Q: Which surface of the hydrogenase assembly protein HypC does this nanobody cover?

Target sequence: MCLAIVGKVIKLNETHNTAIIDIHGVRREISVALLGQVNVGDYVLVHAGFAIEKIDLKEAEETVKMWEEQLNDASRG

Starting nanobody sequence: QVQLQESGGGLVQPGGSLRLSCAASGLTGRVLMSSWYRQAPGKERELVATTFSRNGATQYADSVKGRFTISRDNAKNTVSLQMNSLKPEDTAVYYCNLLVLRGLMSGEYWGQGTQVTVSS

Folding the sequences together gives this model.
């Protein structure tokens, strides 16, 4: 298992049921067709090009912190 | 240790039905997606059906729409595939797949497969 990929919804594309998702500073176009209603500012878990779960702000903040800690701890084995 | 066990495969005549089931043991965390894949001899493994835990949404391969129904029992951590109007083309080994989230970690788990044979 590896760290879950979490991103923030930046912009919606209602025509294609996609959104621009910011994943650790990188913006990707991701399908939101499986979630139904999604809003700008929502945090989502991304898998295989799809947003598959909405997550709350507290979980999103914890995921970002753990990602940053792993990057800072890269010299550890 | 996580283990997935498929059951319900077998030999059936064209037009018949089978119900596959996948039971998970040793699972820690929350299942986000449950899927069935199949692989026929000499062919690549293909996605058959997917269901999402959050809202129960489903997706199906075009070749099985209207004939197959994926379902999940959250209380028992089982996922099933009802296969109706079976055709010889449905002959394959069927595999259960789960995407699991535990804390901030995600991973996929696969079953060992169950054989489905549709023949006169």

A: It covers a largely hydrophobic patch formed by the target's N-terminus, nearby strands, a loop and part of a helix. All structures and outcomes here are computed, not measured. Numbering is sequential along each chain, and substitutions are always in the binder. Each variant is compared with the reference, the best design so far.

Q: Take arginine in place of Leu99 and tryptophan in place of Tyr109, both in CDR3. Leu99 rests against target His47, and Tyr109 grazes target Met1. Does binding improve, suffer or hold?

A: It likely suffers. No reliable pose emerges. Burying a charge beside the histidine may be costly, but the tryptophan could also be responsible.

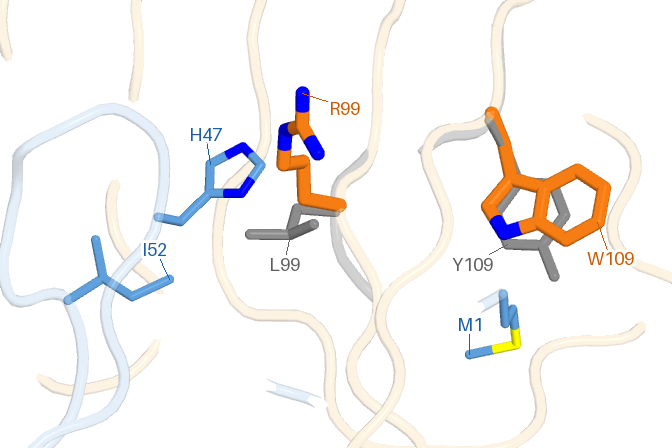
Arg99 and Trp109 overlaid on the reference pose near target Met1, His47 and Ile52, with old side chains gray, new ones orange and target residues blue. These views use one predicted model apiece and draw its polar contacts as dashes; the description keeps to bonds found in a majority of the models.

Q: What is the verdict on arginine in place of Gln59 and tyrosine in place of Ser106? Gln59, in CDR2, has no lasting contact, while Ser106, in CDR3, hydrogen-bonds backbone to backbone with target Cys2.

A: Unfavourable; predicted binding goes down. The binder's placement becomes uncertain. Backbone pairing brings the chains close, perhaps too close for a tyrosine ring.

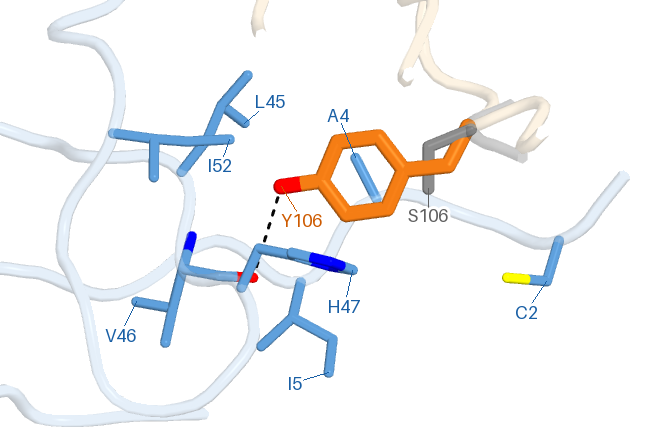
Tyrosine at binder position 106, with target Cys2, Ala4, Leu45 and His47.

Q: Consider proline in place of Phe52, lysine in place of Arg54 and isoleucine in place of Glu108. Phe52 touches target Leu34 and Ile52, Arg54 touches target Leu35 near the like-charged target Lys54, and Glu108 hydrogen-bonds to target His47. Do these weaken or strengthen association?

A: They are predicted to weaken it. No dependable pose remains. Proline may distort CDR2, and isoleucine cannot make the glutamate's hydrogen bond.

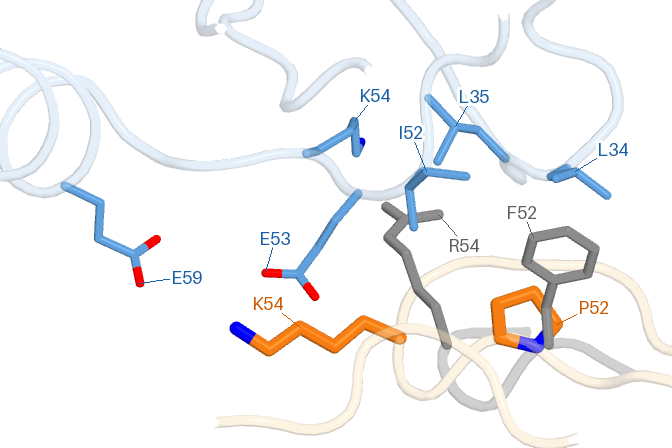
Pro52 and Lys54 of the binder, with target Leu34, Leu35, Ile52 and Lys54.

Q: Tighter or looser with glutamine in place of Ser106 and lysine in place of Glu108, the partners of target Cys2 and His47?

A: Looser, by prediction. The docking is doubtful. Either a longer side chain at 106 or the charge reversal beside the histidine could be the cause.

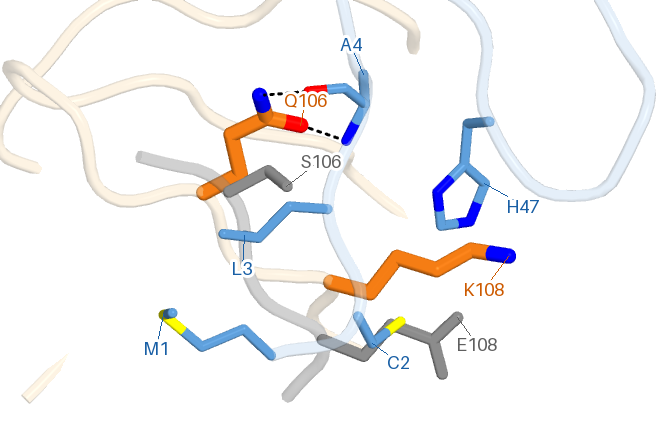
Gln106 and Lys108 of the binder, with target Met1, Cys2, Ala4 and His47.

Q: Estimate the effect of isoleucine in place of Met33 and leucine in place of Phe52. Met33, in CDR1, brushes target His47, and Phe52 lies on target Leu34 and Ile52.

A: They likely impair binding. No trustworthy arrangement appears. Both substitutions keep hydrophobic character, so shape may matter, though the contacts offer no explanation.

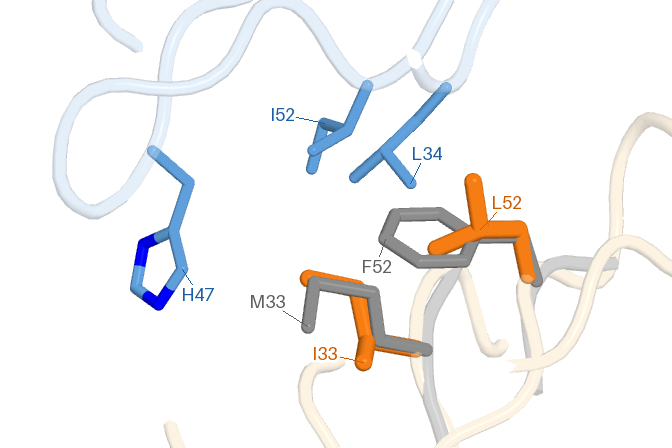
Ile33 and Leu52 overlaid on the reference pose, with target Leu34, His47 and Ile52.

Q: How would you judge tryptophan alone in place of Ser106, the backbone partner of target Cys2?

A: Unfavourable; computed binding falls. The pose becomes unreliable, and here one substitution is responsible. There is probably too little room for a large ring.

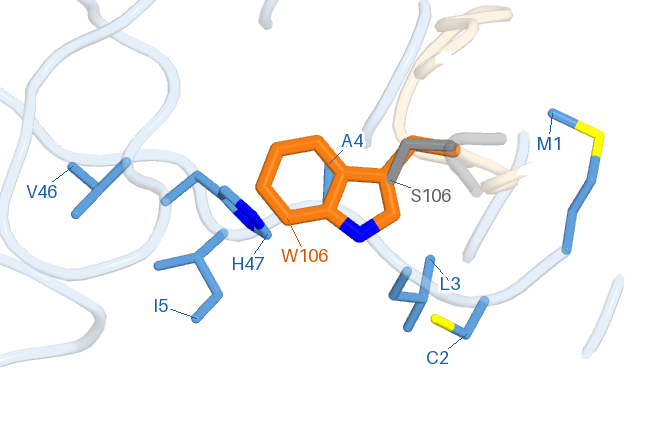
Tryptophan at binder position 106, with target Cys2, Ala4, Val46 and His47.

Q: Take glycine in place of Asn55, valine in place of Leu101 and lysine in place of Leu104. Asn55 hydrogen-bonds to the backbone of target Leu34, and Leu101 touches target Leu45. Leu104 pairs backbones with target Ala4 and leans on target Thr63 and Met66. Weaker or stronger association?

A: Weaker, in the prediction. The binder finds no clear position. Removing a polar side chain, shortening a hydrophobic one and adding a charge could each contribute.

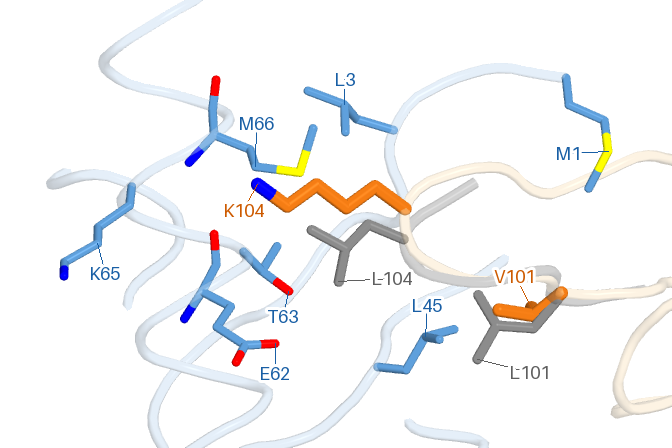
Lys104 and Val101 overlaid on the reference pose, with target Leu45, Thr63 and Met66.

Q: Tighter or looser with lysine in place of Leu32, tyrosine in place of Leu101 and phenylalanine in place of Gly107? Both leucines contact target Leu45, Leu32 also reaches target Ile52, and Gly107 skims target Met1.

A: Looser, as modelled. The complex is poorly defined. Lysine seems ill suited to these hydrophobic neighbours, and the rings may crowd CDR3.

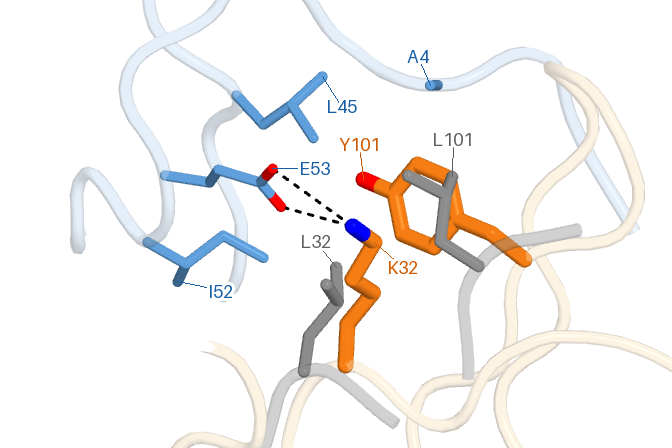
Tyr101 and Lys32 of the binder, with target Ala4, Leu45, Ile52 and Glu53.

Q: Estimate the effect of glutamine in place of Leu32, tyrosine in place of Arg54 and phenylalanine in place of Leu104. The originals meet the target at Leu45 and Ile52, at Leu35, and at Ala4, Thr63 and Met66, respectively.

A: They likely impair binding. Again the pose is uncertain. A polar group at 32 may fit badly, but its effect cannot be separated from the others.

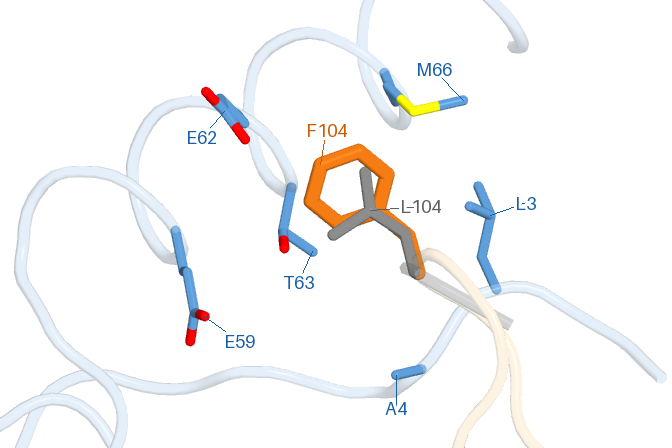
Phe104 overlaid on the reference pose, with target Leu3, Ala4, Thr63 and Met66.

Q: What is the verdict on alanine in place of Met33, isoleucine in place of Thr50 and aspartate in place of Phe52? Met33 grazes target His47, Thr50 in CDR2 has no lasting contact, and Phe52 covers target Leu34 and Ile52.

A: Very favourable; predicted binding rises greatly, and this becomes the reference. Binder Ala33 meets target Ile52, and Ile50 sits against target Leu34 and Phe50, while Asp52 makes only glancing contact. Elsewhere, the binder's framework Leu47 gains target Phe50, its Ala57 gains target Leu34, and its Gln59 gains target Ala33. Smaller residues at 33 and 52 may let this face settle onto the hydrophobic patch.

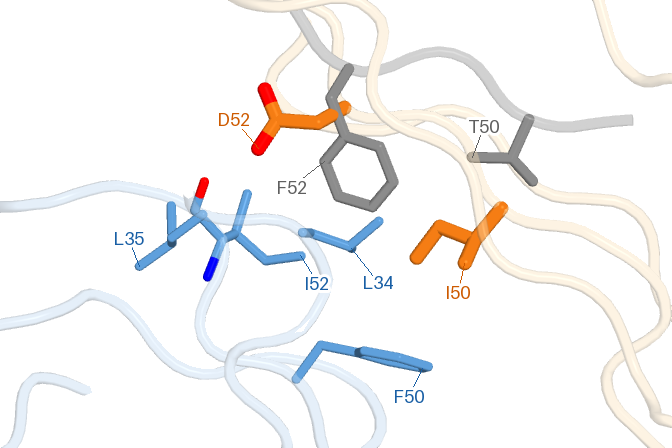
Asp52 and Ile50 of the binder, with target Leu34, Leu35, Phe50 and Ile52.

Q: Does threonine back in place of Ile50, which contacts target Leu34 and Phe50, weaken or strengthen association?

A: It is predicted to weaken it greatly. A reliable pose is lost, so Ala33 and Asp52 do not suffice without isoleucine. Threonine is also branched, but smaller and polar, and probably covers those hydrophobic side chains poorly.

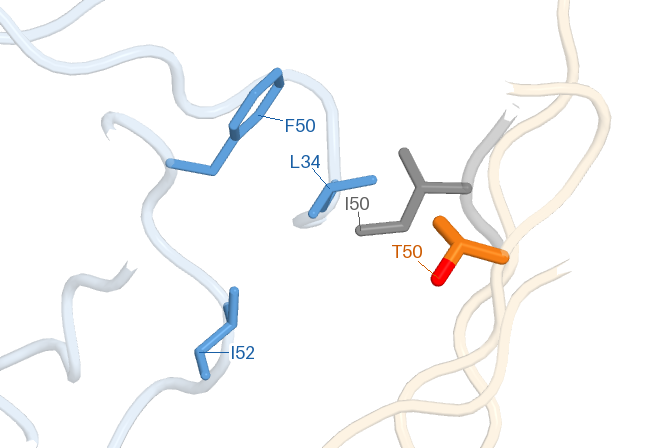
Threonine at binder position 50, with target Leu34, Phe50 and Ile52.

Q: Tighter or looser with isoleucine in place of Leu99, which rests on target His47?

A: Looser, by prediction. Isoleucine still touches the histidine, so the contacts do not explain the loss. Branching nearer the backbone may fit less well.

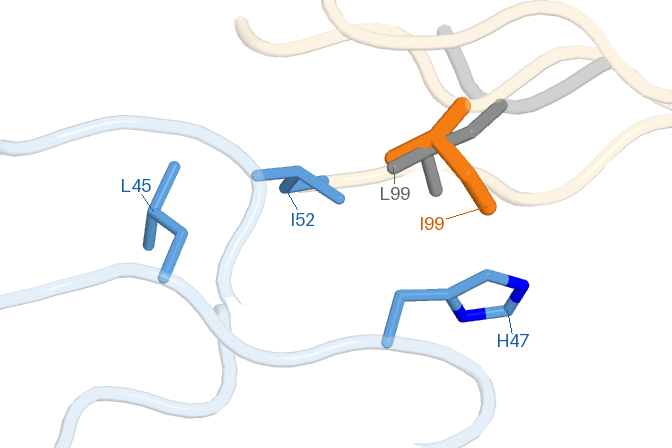
Isoleucine at binder position 99, with target Leu45, His47 and Ile52.

Q: Estimate the effect of valine in place of Leu32, tryptophan in place of Met105 and histidine in place of Glu108. Leu32 now touches target Leu45, Met105 lies along target Met1, Cys2 and Leu3, and Glu108 touches and hydrogen-bonds to target His47.

A: They likely impair binding severely. No convincing pose results. Rigid tryptophan may not follow the N-terminus as flexible methionine does, though no substitution is isolated.

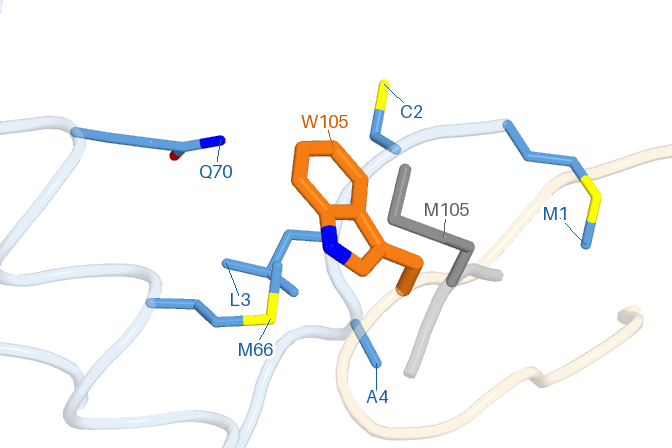
Trp105 overlaid on the reference pose, with target Met1, Cys2, Leu3 and Met66.

Q: How would you judge phenylalanine in place of Asn97, serine in place of Leu99 and lysine in place of Ser106? Asn97 brushes target His47 and Leu99 rests on it, while Ser106 pairs with target Cys2 and now touches target Ala4.

A: Very unfavourable; computed binding drops sharply. The placement is unresolved. Serine would leave the histidine less covered, and either larger residue could crowd the interface.

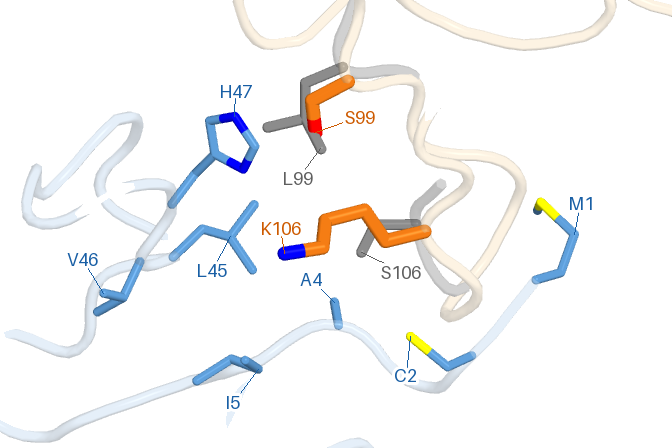
Lys106 and Ser99 of the binder, with target Cys2, Ala4, Leu45 and His47.

Q: Do methionine in place of Leu99 and asparagine in place of Ser106 weaken or strengthen association? The originals meet target His47, and target Cys2 and Ala4, respectively.

A: They are predicted to weaken it greatly. Modest as they look, they leave no dependable pose, suggesting that at least one site is particular about shape.

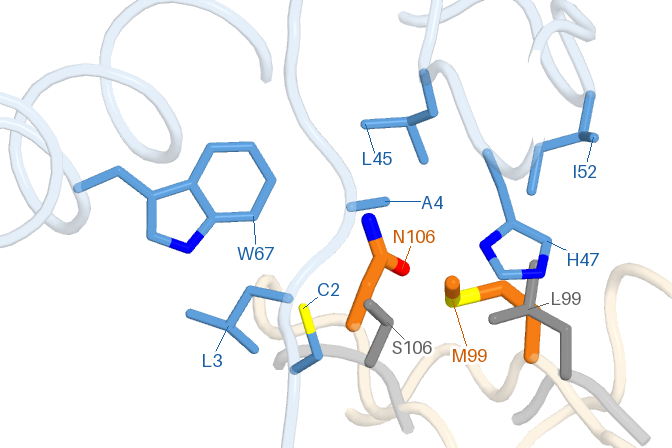
Asn106 and Met99 of the binder, with target Cys2, Ala4, Leu45 and His47.

Q: Tighter or looser with valine in place of Leu32, on target Leu45, and threonine in place of Ser106, at target Cys2 and Ala4?

A: Tighter, as modelled, and the pair enters the reference. Val32 contacts target Ile52 instead, while Thr106 keeps the backbone bond and the contact with target Ala4. Threonine adds only a methyl group, and its branching favours an extended backbone, which may help the pairing. Neither substitution can be credited alone, but valine is evidently tolerable at 32.

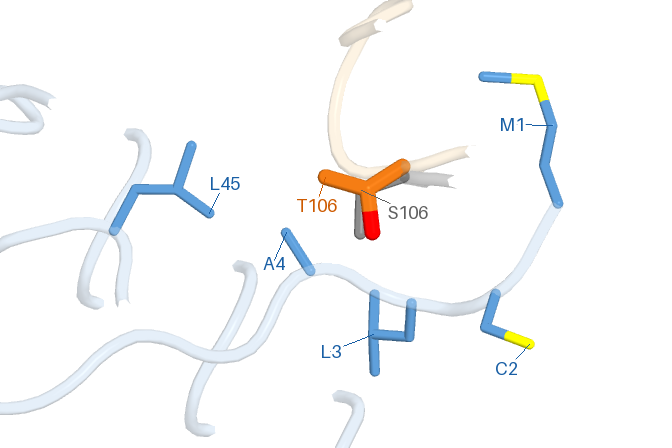
Threonine at binder position 106, with target Cys2, Leu3, Ala4 and Leu45.

Q: Estimate the effect of threonine in place of Asn55, which hydrogen-bonds to the backbone of target Leu34.

A: It likely improves binding, and it is carried forward. Threonine keeps that bond, while binder Asp52 settles against target Leu34 and Thr106 reaches target Leu45. A shorter hydrogen-bonding side chain may let the binder sit closer.

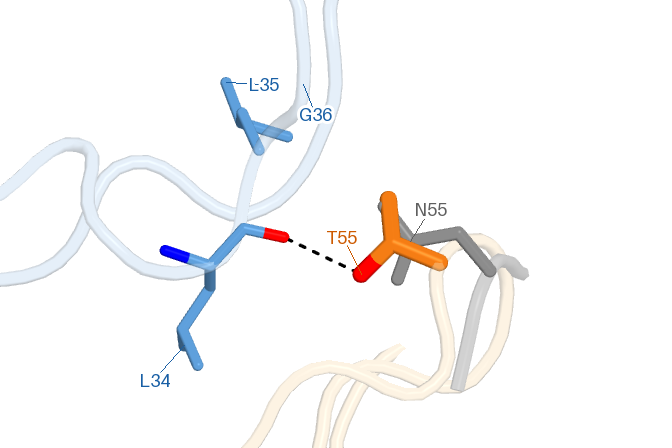
Threonine at binder position 55, with target Leu34, Leu35 and Gly36.

Q: What is the verdict on lysine in place of Arg102, a CDR3 residue lying against target Met1?

A: Neutral; predicted binding is about level, and the reference keeps arginine. Lysine makes the same contact, presumably because either long side chain can lie alongside methionine.

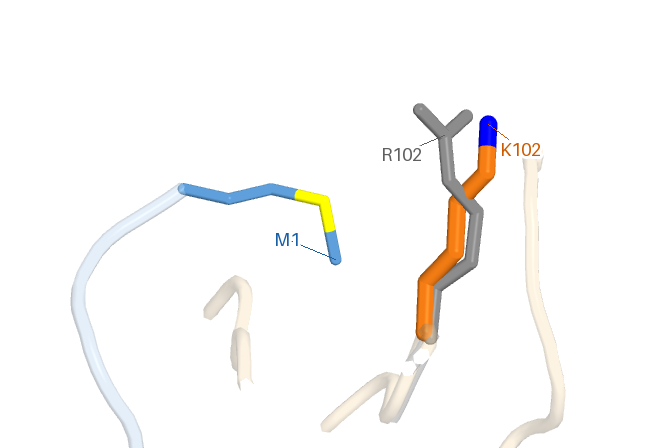
Lysine at binder position 102, with target Met1.

Q: Take isoleucine in place of Thr55, threonine in place of Leu99 and lysine in place of Arg102. The originals bond to target Leu34's backbone, rest on target His47 and touch target Met1, respectively. Weaker or stronger association?

A: Much weaker, in the prediction. Ile55 lacks the hydroxyl for the hydrogen bond and only skims the target loop. Thr99 touches target His47 and gains a hydrogen bond to it, and Lys102 keeps its contact. Binder Asp52 loses target Leu34, and Leu104 loses a contact with target Glu59. Since lysine alone is neutral, the loss probably comes from position 55, position 99 or both.

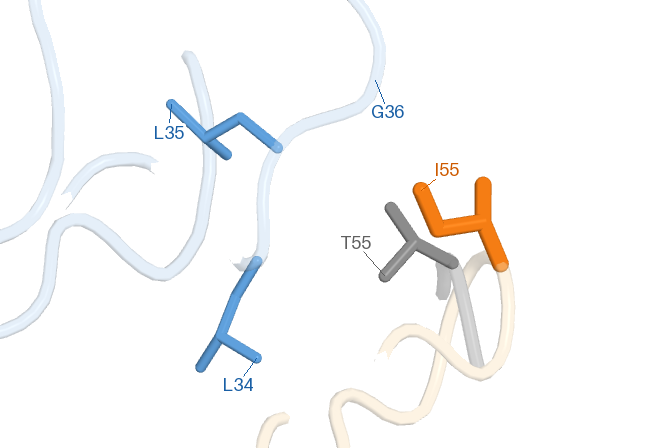
Isoleucine at binder position 55, with target Leu34, Leu35 and Gly36.

Q: Which design is best overall?

A: The one carrying Val32, Ala33, Ile50, Asp52, Thr55 and Thr106. Its predicted binding is far better than the starting design's, and its modelled interface is well defined.

Final sequence: QVQLQESGGGLVQPGGSLRLSCAASGLTGRVVASSWYRQAPGKERELVAITDSRTGATQYADSVKGRFTISRDNAKNTVSLQMNSLKPEDTAVYYCNLLVLRGLMTGEYWGQGTQVTVSS

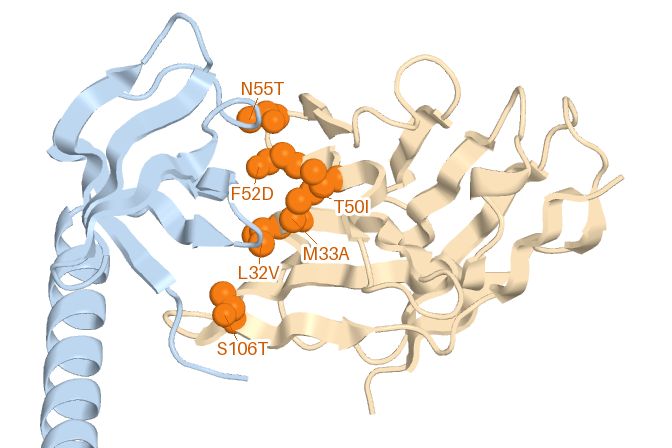
The whole final complex, with the target pale blue, the binder pale orange and the side chains that differ from the start as orange spheres.

Q: What does this target want from a binder?

A: The predictions favour hydrophobic cover for target Leu34 and Phe50, most clearly from binder Ile50, supported by Leu47, Ala57 and Gln59. They favour a compact hydrogen-bonding residue at 55, with threonine preferred. Small hydrophobic residues at 32 and 33 suit target Ile52, although they, like Asp52, arrive only in combinations. Binder Arg30 keeps a salt bridge to target Glu53.

In CDR3, the favoured design pairs the backbones of Leu104 and Thr106 with target Ala4 and Cys2, lays Met105 along the N-terminus, and sets Leu99 and Glu108 against target His47. Position 102 accepts arginine or lysine.

The predictions argue against threonine at 50, tryptophan at 106 and even isoleucine at 99. With less certainty, because the substitutions come in groups, they also discourage other residues larger than threonine at 106, other replacements for Leu99, polar side chains at 32 and losing the hydrogen bond at 55.